Side-chain swaps in a nanobody against a DUF493 protein

The target is a DUF493 domain-containing protein from Ignavibacteria.

Target sequence: MILGENEKRPQIEYPCEWSYRIIGDDIKKMVEAVEDAVKDLQYDLQASNISDKGNYFSISLKVFVENEVIRDIIYEKIKSHKNVKMVF

Starting nanobody, numbered sequentially rather than by an antibody scheme: QVQLVESGGGLVQAGGSLRLSCAASGYISSIKIIGWFRQAPGKEREGVAAMVESLGMTLYADSVKGRFTISRDKGKNTVYLQMDSLKPEDTATYYCAASDGYGWGEEFLQWGQGTQVTVSS

Predicted starting complex, target first:
């Protein structure tokens, strides 16, 4: 019996624009974390939302990434910051 | 220490508009974030809009995006909330609040007295 590889991943063509949503509790530190992660890249950073209780901020990042490795490095750099609670 | 005074609340029909004002005085150089919260009867207080002046950023709750606009009059230390396309769900007491930091910890927030907004059907 052959257990098939029946799952396909969509192929992403690089370079491309990739989007992140960053949630955290200190808007200045969150912006600094993003700018440090993407400082040499073409990006757009927009304020997005206040959480229901106002305890968290959400910001949206769009960035052109050369490949999946760079995309994942950006994710990990932003996520590692203490004032960043979630990255999508 | 800052003082925040809201004005501009009132009764309006659904679909109407109001403009709230928040006049800030005192040690206003300490303000990092200034924003609007609201509280409807029987509900928890919720964030509506905020302005982070040093970063040039404005932020909104999803429920008001596209209908409400926060702005300021640079020369008068006044922050505005323009509320358009008002719905009965927007009925609440609206509070101006300021933080001397870049987060919303309770201990750092200064609050105004609130102004009532009532939207009738």
């Amino acid at each position: 019996m052959i257990l098939g590889e029946n799952e396909k991943r969509p192929q992403i063509e690089y370079p491309c624009e990739w989007s992140y949503r960053i949630i955290g509790d200190d808007i200045k530190k969150m912006v600094e974390a993003v700018e440090d992660a993407v400082k040499d890249l073409q990006y757009d950073l927009q304020a997005s939302n206040i959480s229901d209780k106002g305890n968290y901020f959400s910001i949206s990042l769009k960035v052109f990434v050369e490949n999946e490795v760079i995309r994942d490095i950006i994710y990990e750099k932003i996520k590692s910051h203490k004032n960043v609670k979630m990255v999508f | 220490q800052v003082q925040l005074v809201e004005s501009g609340g009132g009764l309006v029909q659904a679909g109407g508009s109001l403009r709230l004002s928040c006049a800030a005085s005192g040690y206003i150089s300490s303000i990092k974030i200034i924003g609007w919260f609201r509280q409807a009867p029987g509900k928890e207080r919720e964030g509506v809009a905020a302005m982070v002046e040093s970063l040039g950023m404005t932020l909104y709750a999803d429920s008001v995006k596209g209908r409400f606009t926060i702005s300021r009059d640079k020369g008068k230390n006044t922050v505005y909330l323009q509320m358009d396309s008002l719905k009965p769900e927007d009925t609440a007491t609206y509070y101006c609040a300021a933080s001397d930091g870049y987060g919303w910890g309770e201990e750092f927030l200064q609050w105004g007295q609130g102004t009532q907004v009532t939207v009738s059907s």

All structures and binding effects here are computed, not measured, and may be mistaken.

Does L59H/Y102N make the starting nanobody stick better to the target?

Prediction: No, binding is far worse, and no reliable bound pose emerges. The binder's Leu59, in CDR2, rests on target Ala47, Asn49, Ile50 and Phe57. Its Tyr102, in CDR3, lies against target Ile27 and Lys28 and makes a backbone hydrogen bond with Ile27. More polar replacements probably cover these surfaces poorly, though either swap could be responsible. The starting design remains the parent, the best so far on which new swaps are made.

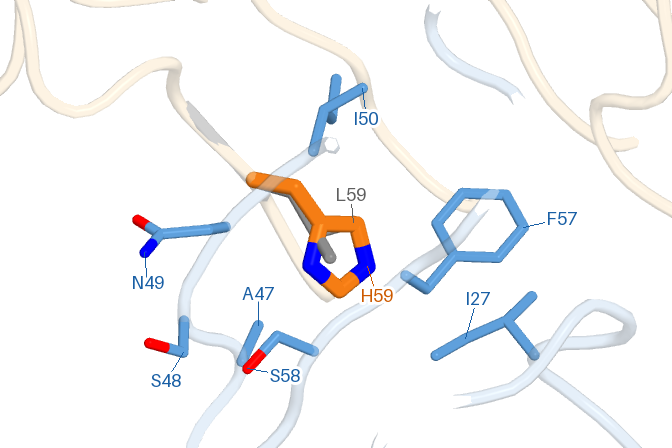
L59H is overlaid on the parent's pose near target Ala47, Asn49, Ile50 and Phe57, with the old side chain gray, the new one orange and target residues blue. The close-ups each come from a single predicted structure, whose polar contacts are dashed; a bond that most other predictions lack is treated as absent in the text.

Does E53P cost anything in binding?

Prediction: No, it gains binding. Neither glutamate nor proline at this CDR2 position keeps a steady contact with the target, so the contacts do not explain the gain. Proline may stiffen the loop, whose Val52 and Leu55 lie on target Ile27. This design becomes the parent.

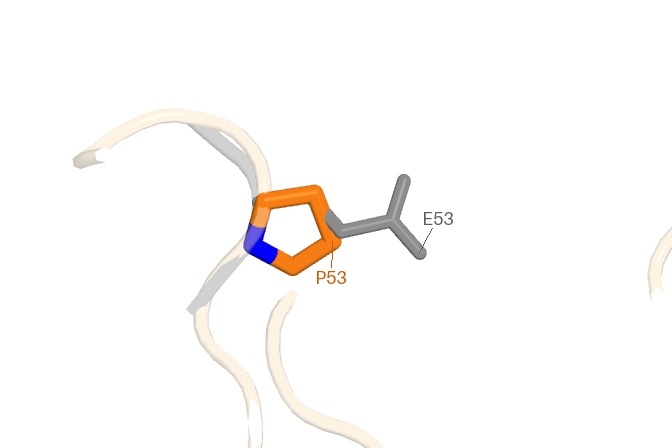
E53P is shown with no target residue close enough to draw.

How does M57F/W104F bind compared with the parent?

Prediction: It binds far more weakly, with no dependable pose. The binder's Met57, in CDR2, covers a nonpolar patch of target Ile27, Val31 and Ala47, while its Trp104, in CDR3, sits on target Gly54 and Phe57. Both swaps keep hydrophobic character, so altered shape may be the trouble. The pair is dropped.

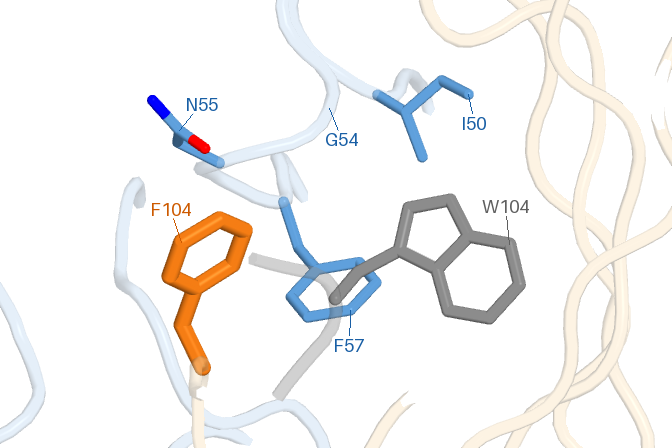
W104F is overlaid on the parent's pose near target Ile50, Gly54, Asn55 and Phe57.

How is binding affected by I33K/T58V?

Prediction: Very negatively, and the complex becomes uncertain. In the parent, Ile33 of CDR1 grazes target Ile27 and Phe57, and Thr58 of CDR2 grazes target Ala47. Lysine would put a charge beside two hydrophobic residues, a plausible penalty, but valine's share is unknown. Neither is kept.

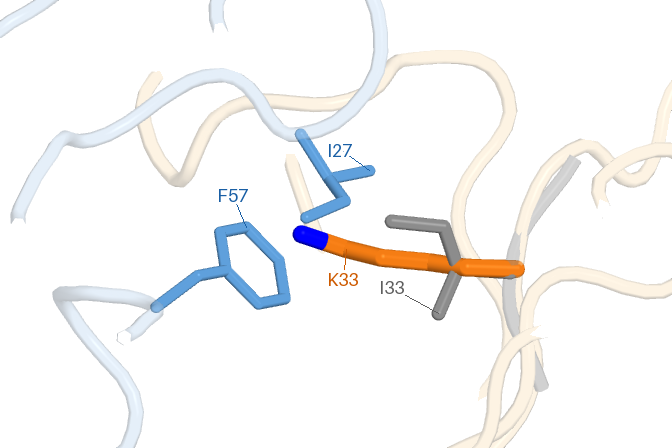
I33K is overlaid on the parent's pose beside target Ile27 and Phe57.

Does M57F alone lose affinity for the target?

Prediction: Yes, much affinity is lost, along with any convincing pose. Flexible methionine can mold itself to target Ile27, Val31 and Ala47, whereas a rigid ring may fit less easily while the rest of this parent is unchanged. The parent stands.

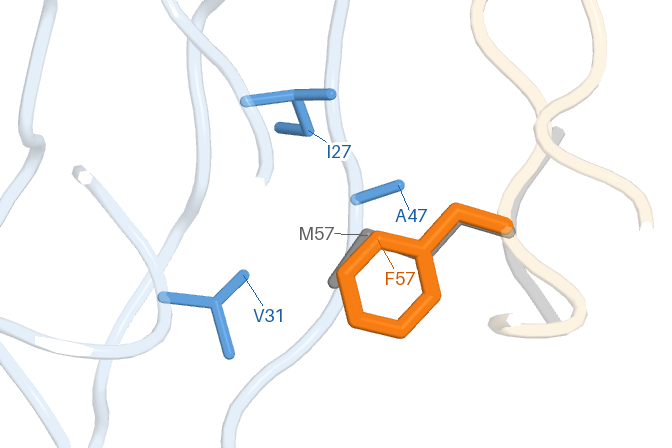
M57F is overlaid on the parent's pose near target Ile27, Val31 and Ala47.

Does Y102E/G103P help the binder hold the target?

Prediction: No, it makes binding far worse and leaves the pose unresolved. Glutamate removes the binder's ring from target Ile27 and Lys28. Proline restricts the backbone at Gly103, which brushes target Asp25, Asp26 and Phe57. Either could disturb this stretch of CDR3, and both are discarded.

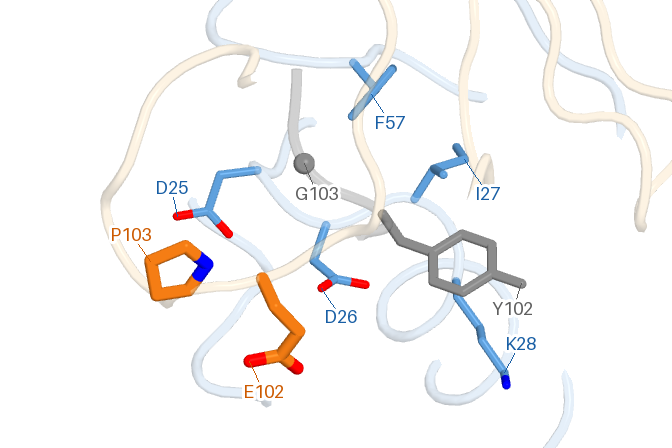
Y102E/G103P is overlaid on the parent's pose near target Asp25, Asp26, Ile27, Lys28 and Phe57.

Is there a binding cost to T58L?

Prediction: Yes, binding is weaker. Leucine, like threonine, only skims target Ala47, so its extra bulk buys no packing. Elsewhere, the binder's Trp104 gains a hydrogen bond to the backbone of target Gly54, but framework Phe37 loses its contact with that glycine, suggesting a small shift in fit. Thr58 stays.

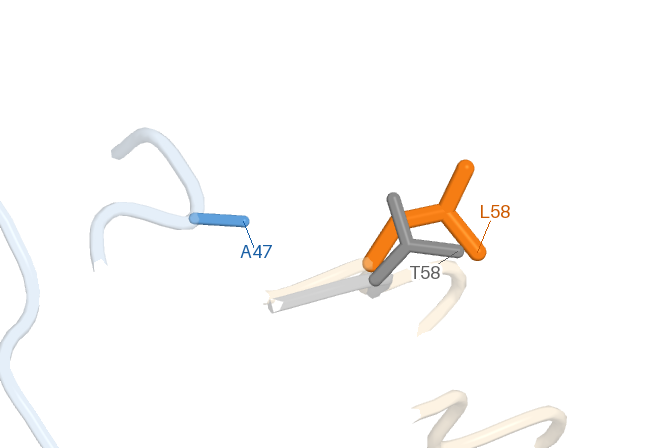
T58L is shown beside target Ala47.

How does M57F/W104M/F108E compare with the parent?

Prediction: It binds far more weakly, without a credible pose. M57F already does that alone in this parent, so little can be learned about the others. Methionine takes away the binder's ring over target Gly54 and Phe57, and glutamate replaces CDR3's Phe108, which has no lasting target contact. None carries forward.

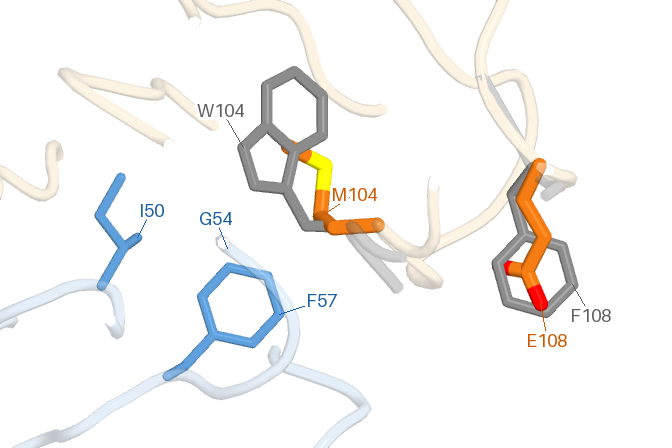
W104M/F108E is overlaid on the parent's pose near target Ile50, Gly54 and Phe57.

What does G101N/G103N/G105S do to binding?

Prediction: Little, as binding stays about the same. In the binder's CDR3, Asn101 stays clear of the target, Asn103 adds a hydrogen bond to the backbone of target Asp25, and Ser105 brushes target Gly54 and Asn55 as glycine does. Small polar side chains seem tolerated, but the extra bond brings no net gain. The parent is retained.

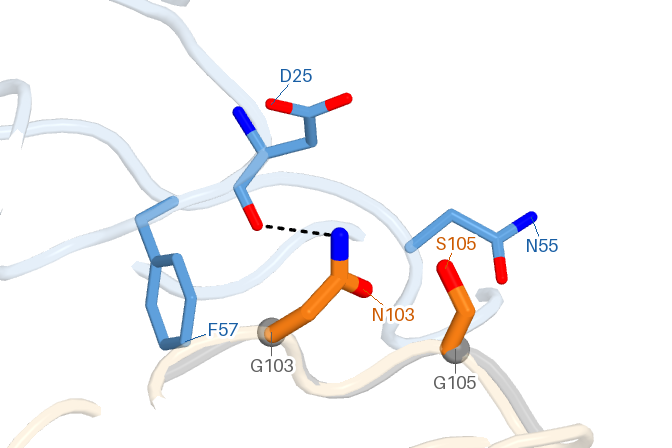
G103N/G105S is shown with target Asp25, Asn55 and Phe57.

Does I33F/M57F/Y102W give up affinity?

Prediction: Yes, a great deal, and no pose can be trusted. All three binder positions border target Ile27, so larger rings may crowd one another, although M57F alone could account for the loss. The swaps are set aside.

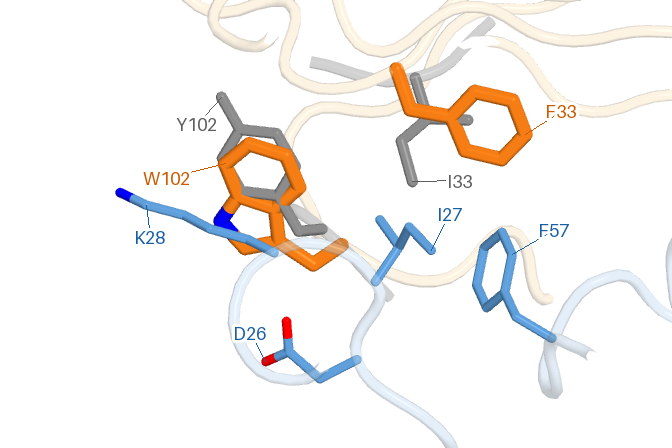
Y102W/I33F is shown with target Asp26, Ile27, Lys28 and Phe57.

Does Y102N/G103H make the binder stick better?

Prediction: No, binding is far worse, with no settled pose. Short, polar asparagine is unlikely to match tyrosine's cover of target Ile27 and Lys28, and histidine adds bulk near target Asp25 and Asp26. Their effects cannot be separated, and the parent is unchanged.

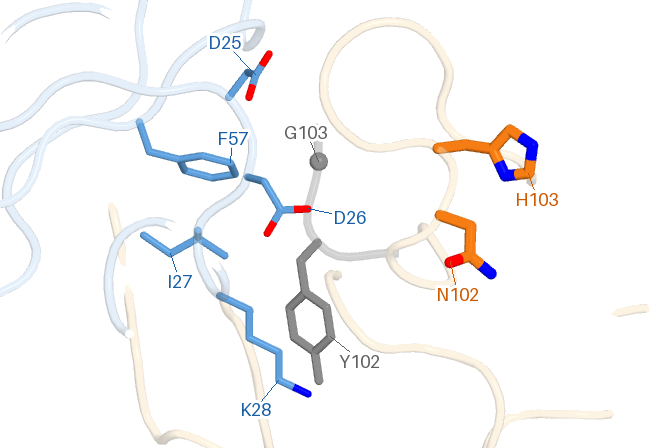
Y102N/G103H is overlaid on the parent's pose near target Asp25, Asp26, Ile27, Lys28 and Phe57.

Does A50E/W104R/G105K come at a price in binding?

Prediction: Yes, a heavy one, and the pose is lost. The binder's Ala50, in CDR2, lightly meets target Ile50, Trp104 covers target Gly54 and Phe57, and Gly105 skirts target Gly54 and Asn55. Three long, charged side chains probably suit these uncharged neighbors poorly. None is adopted.

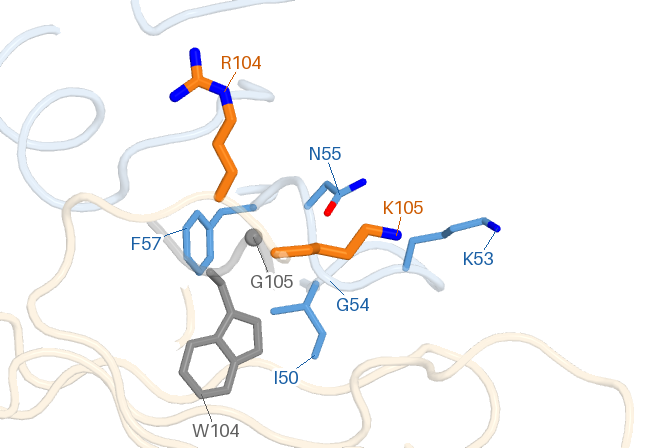
W104R/G105K is overlaid on the parent's pose near target Ile50, Lys53, Gly54, Asn55 and Phe57.

How does M57F/G103T/W104F bind relative to the parent?

Prediction: It binds more tightly. The binder's Phe57 takes over methionine's patch of target Ile27, Val31 and Ala47. Thr103 settles against target Asp26, which glycine only brushes, and Phe104 keeps tryptophan's contact with target Phe57 but not with Gly54. Framework Lys65 also gains a hydrogen bond to target Ser48.

M57F/W104F fares far worse on this same parent, so G103T makes the difference in this combination. Its branched side chain may steady CDR3 in a way that accommodates both rings, though it is untested alone. This design becomes the parent.

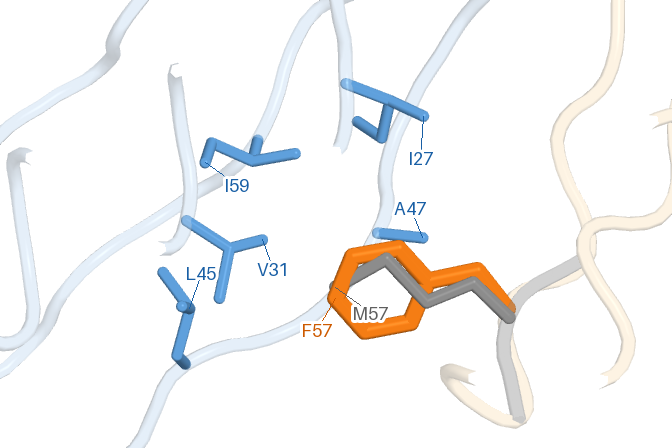
M57F is shown among target Ile27, Val31, Leu45, Ala47 and Ile59.

How is binding affected by L55Y/Y102V/F104Q?

Prediction: Very negatively, with no believable pose. Tyrosine replaces CDR2's Leu55, which lies on target Ile27. Meanwhile CDR3 loses two rings, Tyr102 from target Ile27 and Lys28 and Phe104 from target Phe57. That lost aromatic packing is a likely cause, though no swap is isolated. The parent stays.

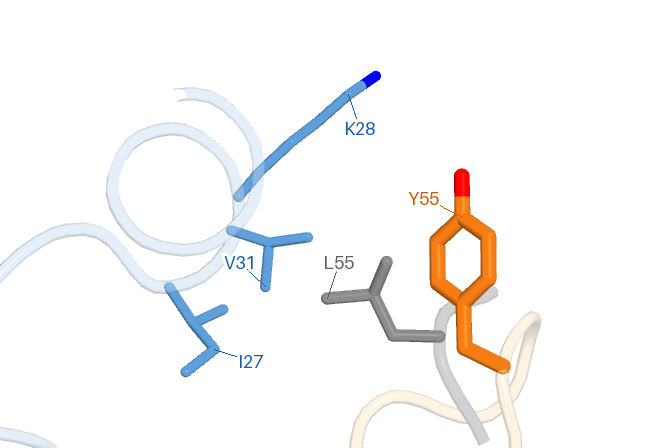
L55Y is overlaid on the parent's pose near target Ile27, Lys28 and Val31.

Does G105P lose affinity?

Prediction: Yes, affinity falls sharply and the pose becomes unreliable. The binder's Gly105 has only glancing contact with target Gly54 and Asn55, so the cause probably lies in the backbone. Serine is tolerated here in an earlier design, but proline's ring may bend CDR3 and displace neighboring Phe104. Glycine is kept.

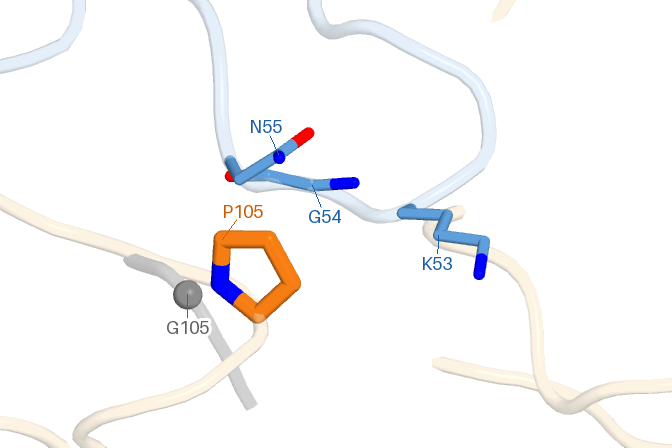
G105P is overlaid on the parent's pose near target Lys53, Gly54 and Asn55.

Does L55Y/E106Q improve the binder's grip on the target?

Prediction: Yes, it improves binding. Where the binder's Leu55 touches target Ile27, the longer Tyr55 reaches Lys28 and Val31 on the same helix. In CDR3, Glu106 has no steady contact, but neutral Gln106 hydrogen-bonds to the backbone of target Lys53. Framework Tyr60 also adds a backbone hydrogen bond with target Ser48. The credit cannot be divided, and both swaps are kept.

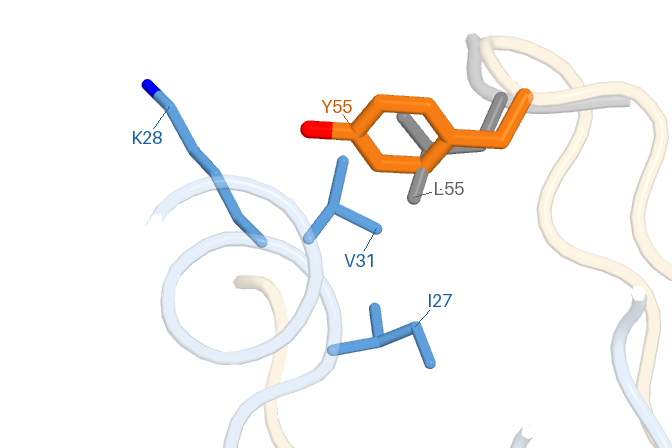
L55Y is shown with target Ile27, Lys28 and Val31.

The best design overall carries E53P/L55Y/M57F/G103T/W104F/E106Q. It is predicted to bind far better than the start, with a confidently modelled interface.

Final sequence: QVQLVESGGGLVQAGGSLRLSCAASGYISSIKIIGWFRQAPGKEREGVAAMVPSYGFTLYADSVKGRFTISRDKGKNTVYLQMDSLKPEDTATYYCAASDGYTFGQEFLQWGQGTQVTVSS

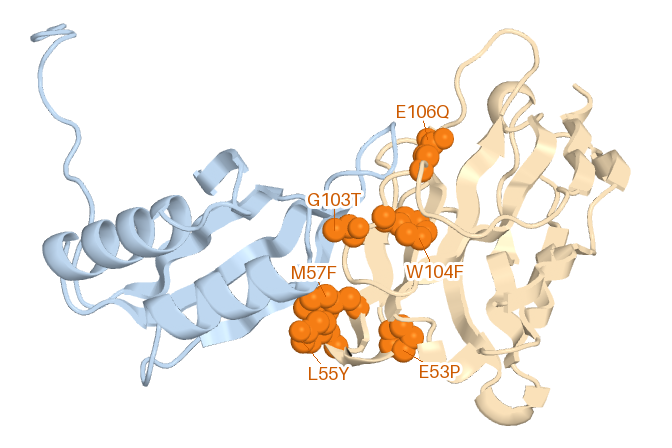
The whole final complex shows the target in pale blue, the binder in pale orange and side chains that differ from the start as orange spheres.

The predictions favor hydrophobic cover for the target's helix and neighboring strands. Binder Val52, Tyr55, Phe57 and Tyr102 surround target Ile27, Lys28 and Val31, while Ile33, Leu59 and Phe104 meet target Phe57. Every design that replaces Tyr102 fares far worse, though each carries other swaps too. Phenylalanine at binder position 57 is favored only alongside Thr103 and Phe104.

Around this core, the models favor hydrogen bonds from the framework, with Gly47 and Tyr60 pairing with the target's backbone at Asp52, Ser48 and Ile50, and Asp62 and Lys65 reaching target Asn49. They also favor proline at binder position 53, compact threonine at 103 and, together with Tyr55, glutamine at 106. They argue against leucine at 58, proline at 105 and, less certainly, charged or polar replacements at 33, 50, 59, 102 and 104.